Fitting an antibody to a Tir chaperone family protein

A glutamate stands out on one face of the target, a Tir chaperone family protein from Photorhabdus. It carries a negative charge among strands otherwise rich in nonpolar side chains, with loops bordering the patch. The binder is an antibody Fv. All structures and binding outcomes described here come from computation, and none has been measured.

Target: MLQEWLKKYQLELPVAGETLCIKNKQAPDVLLERFDENYLLAVKLGDYPGKVLQGVMLQLLQVNNPFSTLYPVRLTADVAGDLLLWLPLSTEATEDECDSAYHKLLDGHQALSPILNPPDDDITKPTEMMFV

Starting design: VH: QVQLVQSGSELKKPGASVKVSCKASGYTFTDNPMNWVRQAPGQGLEWMGWISPKTGVPTYAQGFTGRFVFSLDTSVSTAYLQISSLKAEDTAVYYCARQDTNFEKSPFGALGLDVWGQGTTVTVSS VL: DIQMTQSPSTLSASVGDRVTITCRASQSVSSLLAWYQQKPGKAPKLLIYKASSLESGVPSRFSGSGSGTEFTLTISSLQPDDFATYYCQQSRFLTATFGQGTKLEIK

The two are predicted to dock like this:
């Protein structure tokens, strides 16, 4: 269960409004928060890059397609324009399901981070999407 | 030190226009949305909407979609509220307020308005 | 369209009293609620975010609780500086709706 999985990181279940940080030396920080009847697991992908090609924005939306290899991970932006990857965890999730979800989030982060931080910010280079 | 400094009070006649400025300092202006809040004399706080400094796209609360315009000048870290065709009922204090976006406080946002301007009193009288 | 209703509208209390102010939402806002303090002629000040998290620099006598549709702000021992008007605010639905306010007056 989630509580037993969190013990691997020396953490306890969060109370309402509490945000936990799951730290791993070779990975970005992953945040855990309780929301209604679920736990939400999230990783920051990056700031919204103010000027992006229309095709890059479409590709980012396609991450949320249910046939995406990242399913059930979601890619969203908050009111600040910060982009994050997240997924809900059931209170009934097994330790293996929690671990699988955690690693899927990290896989998404590694795959998608380069899209947000291109080598330059010249918007006249529409072909940079082909490196993704 | 994070600060929002608003332009001075305005006395206007009905039908005129006013533009309130809100100059930000002490943080990266594009990191935080700017909110506008109205407070009529003796009344409570009324959220008017917000504007994204990253996109320049405003969102207006219901009831503020007509004569009220939010804008930005990122080169001087300043947000603006313009009210056209002023009415007596527009008499109020107008606040700008910064949206807290600290990711470590919550990855999903929905934090508070952590920094406020001092307010600009707009008085509309015949 | 979410309505936020505070009670009471006005509260009289003495220094040292424990007071509680209630905020009710017309729909669940989960824990996405903030509390503000406003003194006459001054801008509001953020006290609490996410229903129960204390903003930096806010005295520990302030606390918040609740989830869903009902929330409370508690001041455990009133100080002279605490006489002000208090507002709750929800932000779950990409908007921010304030309660009508609670004026806390010296008895």

Heavy- and light-chain residues carry the prefixes H: and L:, and target residues carry none. Numbering is sequential along each chain and follows no antibody scheme. Each round is compared with the parent, the best design up to that point.

At the start, the glutamate, Glu33, forms a salt bridge with L:Lys50 and a hydrogen bond with H:Ser106. CDR-H3 lays H:Phe103, H:Pro107 and H:Phe108 across the neighbouring strands. Other heavy-chain residues meet Val79, Ala80 and Asp82, while CDR-L1 and CDR-L3 reach Phe35 and Asp36.

The first round combines H:Trp50Arg with L:Ser31Thr and ranks level with the parent, which is kept. In CDR-H2, arginine rests against Val79 as tryptophan does, perhaps using the nonpolar stem of its side chain. In CDR-L1, threonine gives up serine's faint contact with Ala16 and Gly17. Elsewhere, H:Lys54 gains contact with Tyr48, and L:Arg92 loses its salt bridge to Asp36.

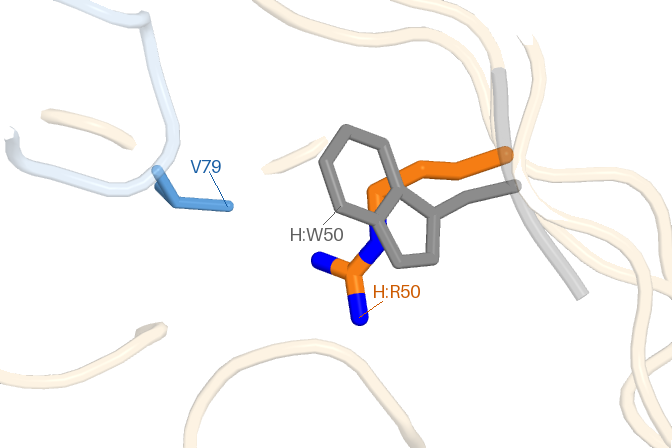
H:Trp50Arg beside Val79, with the old side chain in gray, the new one in orange and target residues in blue. Dashes in these pictures mark polar contacts in a single prediction; the text goes by what most predictions agree on, which may be fewer bonds.

With H:Ser106Leu, H:Phe108Asp and L:Lys50His together, the design is predicted to bind far worse. It cannot be placed reliably on the target, so its contacts are unknown. The swaps remove both polar partners of Glu33 and put a carboxylate where a ring lies against Glu33, Leu40, Ala42, Leu84 and Trp86. Any of these could be costly, and the round does not separate them.

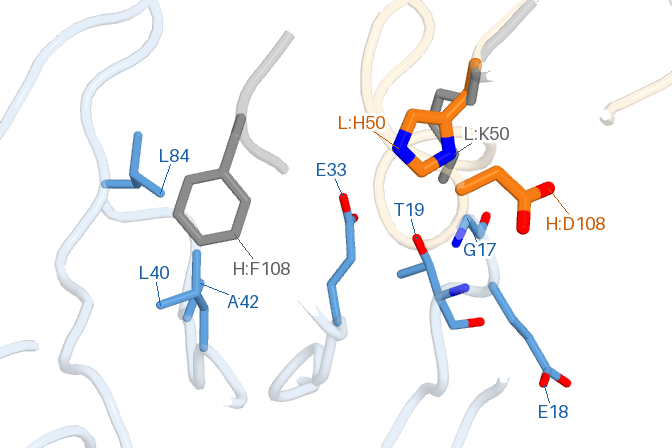
H:Phe108Asp and L:Lys50His laid onto the parent's pose, near Thr19, Glu33, Leu40, Ala42 and Leu84.

L:Leu32Ile leaves the ranking essentially unchanged. Leucine in CDR-L1 only grazes Phe35, whereas isoleucine settles against it. The closer fit brings no evident benefit, and leucine stays.

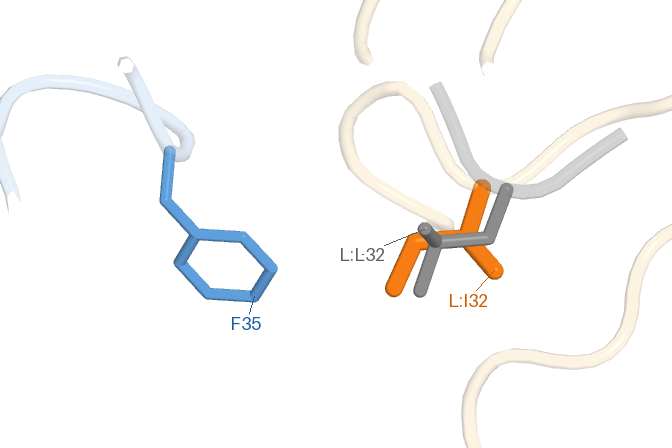
L:Leu32Ile next to Phe35.

H:Pro107Ile is predicted to bind about as well as the parent and is not adopted. Isoleucine keeps proline's contacts with Leu31 and Ala42 and adds Glu33 and Leu40. Its backbone, which has the amide hydrogen that proline lacks, also bonds to Glu33. However, H:Ser106 loses its bond to that glutamate, and H:Phe108 loses Ala42 and Leu84. The gains and losses appear to cancel.

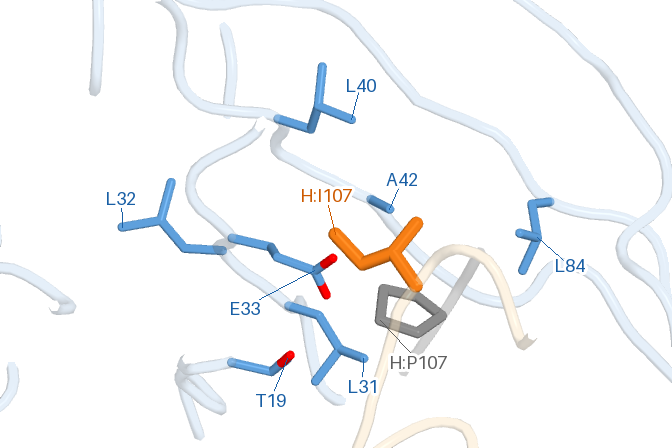
H:Pro107Ile among Leu31, Glu33, Leu40, Ala42 and Leu84.

Pairing H:Phe103Trp with H:Ala110Leu gives a better predicted binder, which becomes the parent. Phenylalanine lies on Leu31, Lys44 and Leu84, and the broader indole keeps these while extending to Ala42 and Val43. H:Phe108 gives up Ala42. Leucine brushes Val79, where alanine makes no lasting contact. Wider coverage of the nonpolar strands is a plausible cause, though neither swap is tested alone.

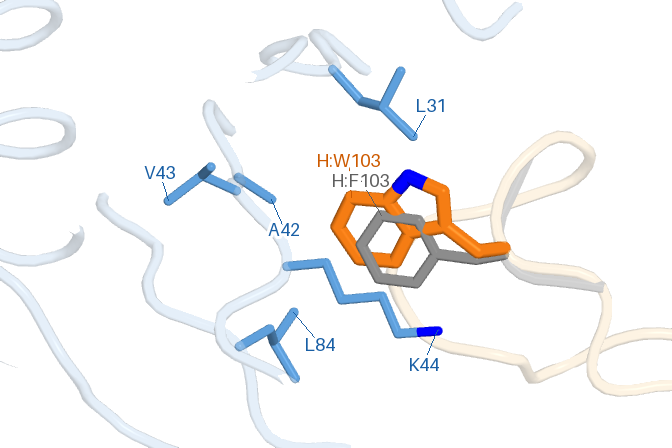
H:Phe103Trp against Leu31, Ala42, Val43, Lys44 and Leu84.

H:Phe108Glu ranks lower, so phenylalanine remains. The ring's contacts with Leu40, Leu84 and Trp86 disappear, and the new carboxylate sits close to that of Glu33. Lost hydrophobic packing and charge repulsion probably both contribute.

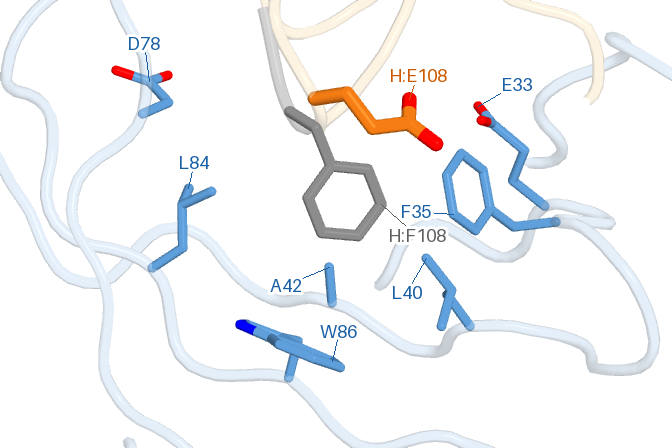
H:Phe108Glu with Glu33, Leu40, Leu84 and Trp86 nearby.

The combination of H:Asp31Pro and H:Ser106Tyr is a poorer predicted binder and is set aside. Proline in CDR-H1 skims Ala80, as aspartate does. Tyrosine preserves serine's hydrogen bond to Glu33 and also leans against it, while contact with Ala42 passes from H:Pro107 to H:Phe108. These contacts do not explain the decline. The bulky ring may crowd the loop, but the proline could also be responsible.

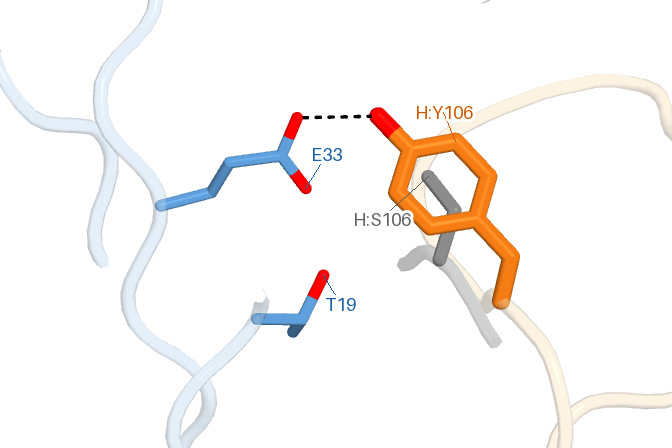
H:Ser106Tyr near Thr19 and Glu33.

H:Ser106Gly, made alone, is predicted to bind better and is carried forward. Glycine forfeits the hydrogen bond to Glu33 and only lightly contacts Thr19, Leu31 and Glu33. L:Lys50 also loses its bond to the Gly17 backbone. In exchange, H:Pro107 comes to rest on Glu33, and H:Phe108 forms a backbone-to-backbone hydrogen bond with Val79. A small, flexible residue seems to let the loop seat more closely, which would also fit the lower ranks of the designs bearing leucine or tyrosine here.

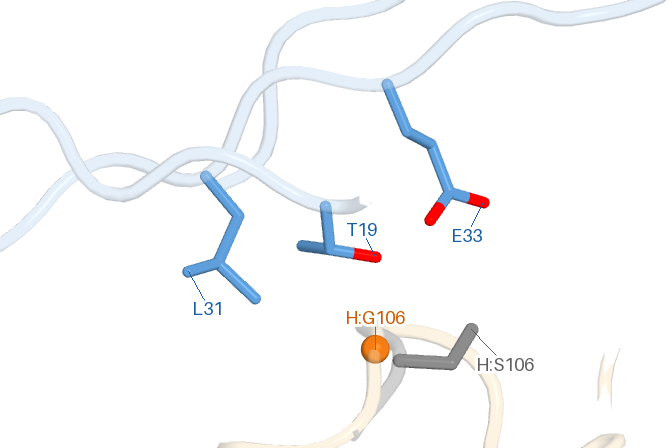
H:Ser106Gly beside Thr19, Leu31 and Glu33.

After H:Pro107Tyr, the design ranks lower, and proline is retained. Tyrosine leaves Leu31 and Ala42 to lie against Gly17 and Glu33. It hydrogen-bonds to the backbones of Gly17 and Arg34, and its own backbone bonds to Glu33. The pose shifts: L:Lys50 regains its bond to Gly17 but loses its salt bridge to Glu33, and L:Arg92 parts from Phe35 and Asp36. The ring is apparently too large for proline's place, and the new bonds do not repay the disruption.

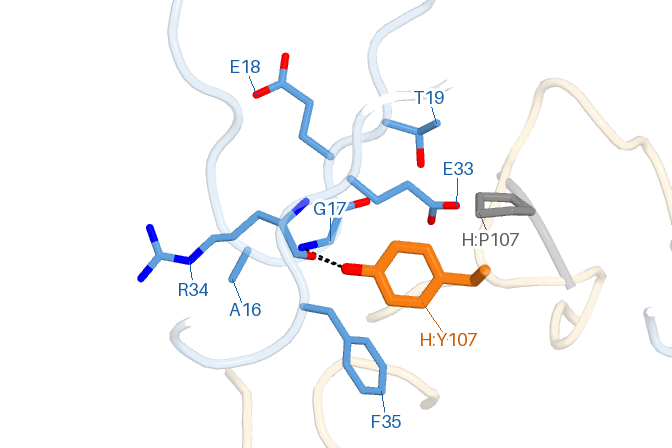
H:Pro107Tyr near Gly17, Glu33, Arg34 and Phe35, with the old binder laid onto the new pose.

The swaps L:Ser31Ala, L:Ser53Met and L:Thr95Pro together rank higher, and all three enter the parent. Alanine trades serine's hydrogen bond to the Gly17 backbone for packing against Ala16. In CDR-L2, methionine lies against Gly17, which serine scarcely reaches. Position 95 in CDR-L3 makes no stable target contact as either threonine or proline. Nonpolar cover may suit this loop of small target residues, and proline may stiffen CDR-L3, but the credit cannot be divided.

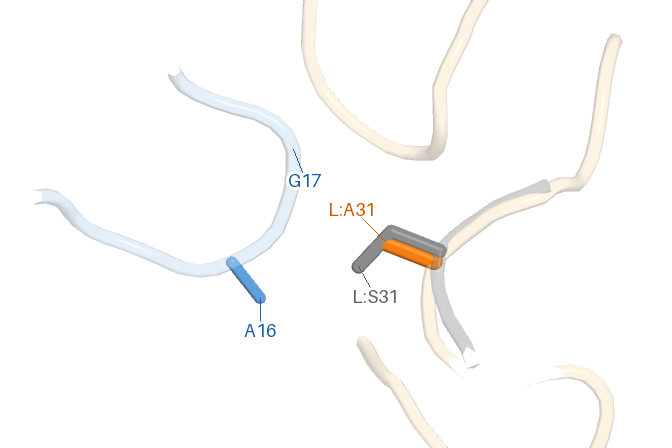
L:Ser31Ala next to Ala16 and Gly17.

H:Phe108Arg yields a poorer predicted binder and is dropped. Arginine forms a salt bridge with Glu33 and touches Phe35, but abandons Leu40, Leu84, Trp86 and the backbone bond to Val79. H:Pro33 loses Val79 as well. Since either charge ranks lower here, the position seems to need hydrophobic packing more than an ion pair.

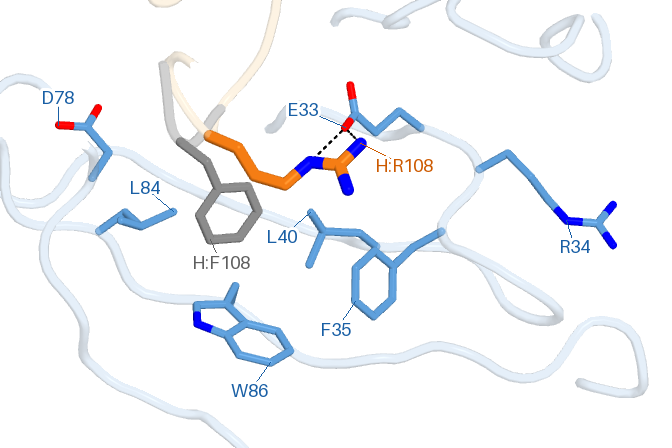
H:Phe108Arg with Glu33, Phe35, Leu40, Leu84 and Trp86.

Predicted binding is far worse with H:Pro107Asp and L:Leu32Trp, and the parent stands. Aspartate bonds to Glu33 through its backbone, but leaves Leu31 and Ala42 for Leu84 and Asp78, whose charge opposes its own. Tryptophan reaches Phe35, which leucine does not steadily contact in this parent, while L:Ser30 loses both Phe35 and Asp36. H:Phe108 gains other contacts but loses its bond to Val79. Charge repulsion, crowding in CDR-L1 or both may account for the fall.

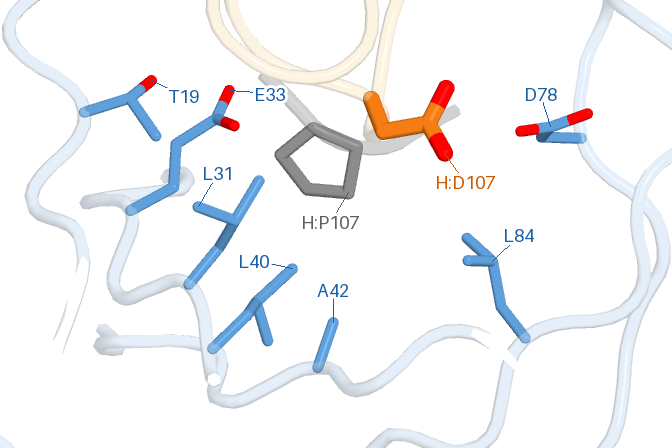
H:Pro107Asp among Leu31, Glu33, Ala42, Asp78 and Leu84.

H:Asp31Tyr makes no clear difference to the ranking and is not kept. Tyrosine grazes Ala80, as aspartate does, and just reaches Asp47. The position probably lies too near the rim for a ring to bury much surface.

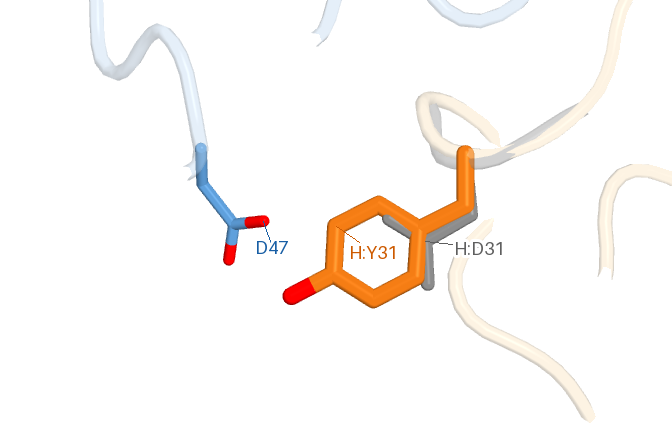
H:Asp31Tyr near Asp47.

A design with H:Phe108Asp and L:Ser30Leu ranks far lower, with no dependable placement on the target. Aspartate replaces the ring that covers Leu40, Leu84 and Trp86. Leucine replaces a serine that touches Phe35 and hydrogen-bonds to the Asp36 backbone. Both designs containing H:Phe108Asp lack a reliable pose, which casts suspicion on that swap, although it is never made alone.

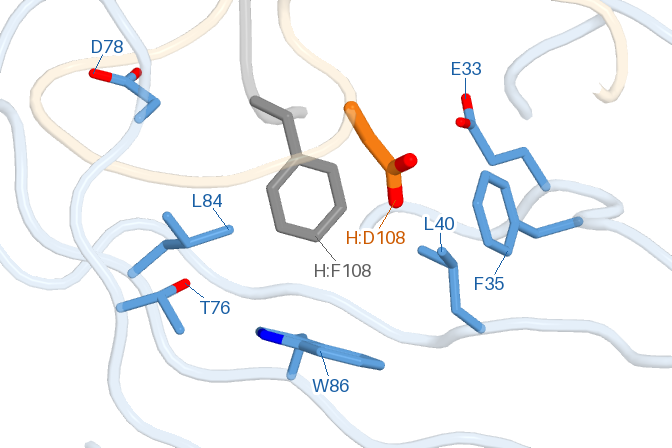
H:Phe108Asp laid onto the parent's pose, near Glu33, Leu40, Asp78, Leu84 and Trp86.

The best design overall carries H:Phe103Trp, H:Ser106Gly, H:Ala110Leu, L:Ser31Ala, L:Ser53Met and L:Thr95Pro. It is predicted to bind far better than the starting design, and its interface is modelled with confidence.

Final design: VH: QVQLVQSGSELKKPGASVKVSCKASGYTFTDNPMNWVRQAPGQGLEWMGWISPKTGVPTYAQGFTGRFVFSLDTSVSTAYLQISSLKAEDTAVYYCARQDTNWEKGPFGLLGLDVWGQGTTVTVSS VL: DIQMTQSPSTLSASVGDRVTITCRASQSVSALLAWYQQKPGKAPKLLIYKASMLESGVPSRFSGSGSGTEFTLTISSLQPDDFATYYCQQSRFLPATFGQGTKLEIK

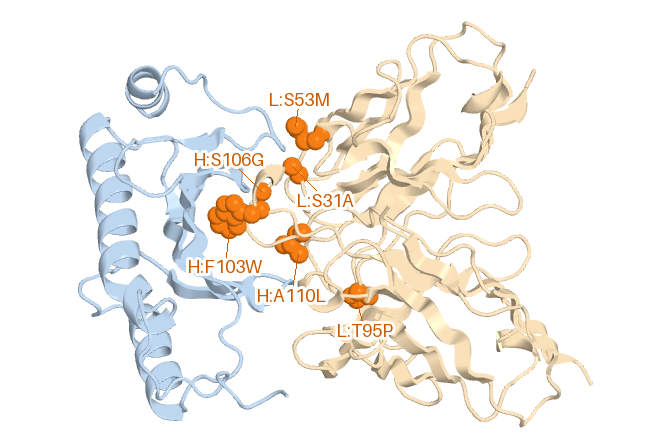
The whole final complex, with the target in pale blue, the binder in pale orange and side chains that differ from the start as orange spheres.

For this target, the predictions favor a nonpolar CDR-H3 lying close to the strands. That means phenylalanine at H:108 over Leu40, Leu84 and Trp86, and a compact nonpolar residue such as proline at H:107 over Leu31 and Ala42. Glycine is preferred at H:106. Tryptophan at H:103 and leucine at H:110, against Val79, are favored as a pair. Alanine at L:31 and methionine at L:53 cover Ala16 and Gly17, and are favored together with proline at L:95.

Around this core, the best design keeps salt bridges from L:Lys50 to Glu33, L:Arg92 to Asp36 and H:Lys54 to Asp82, though none is tested in isolation. The predictions argue against either charge at H:108 and tyrosine at H:107, and less directly against an acid at H:107 or bulk at H:106. An added hydrogen bond or salt bridge is not expected to help if it displaces the packing at the centre.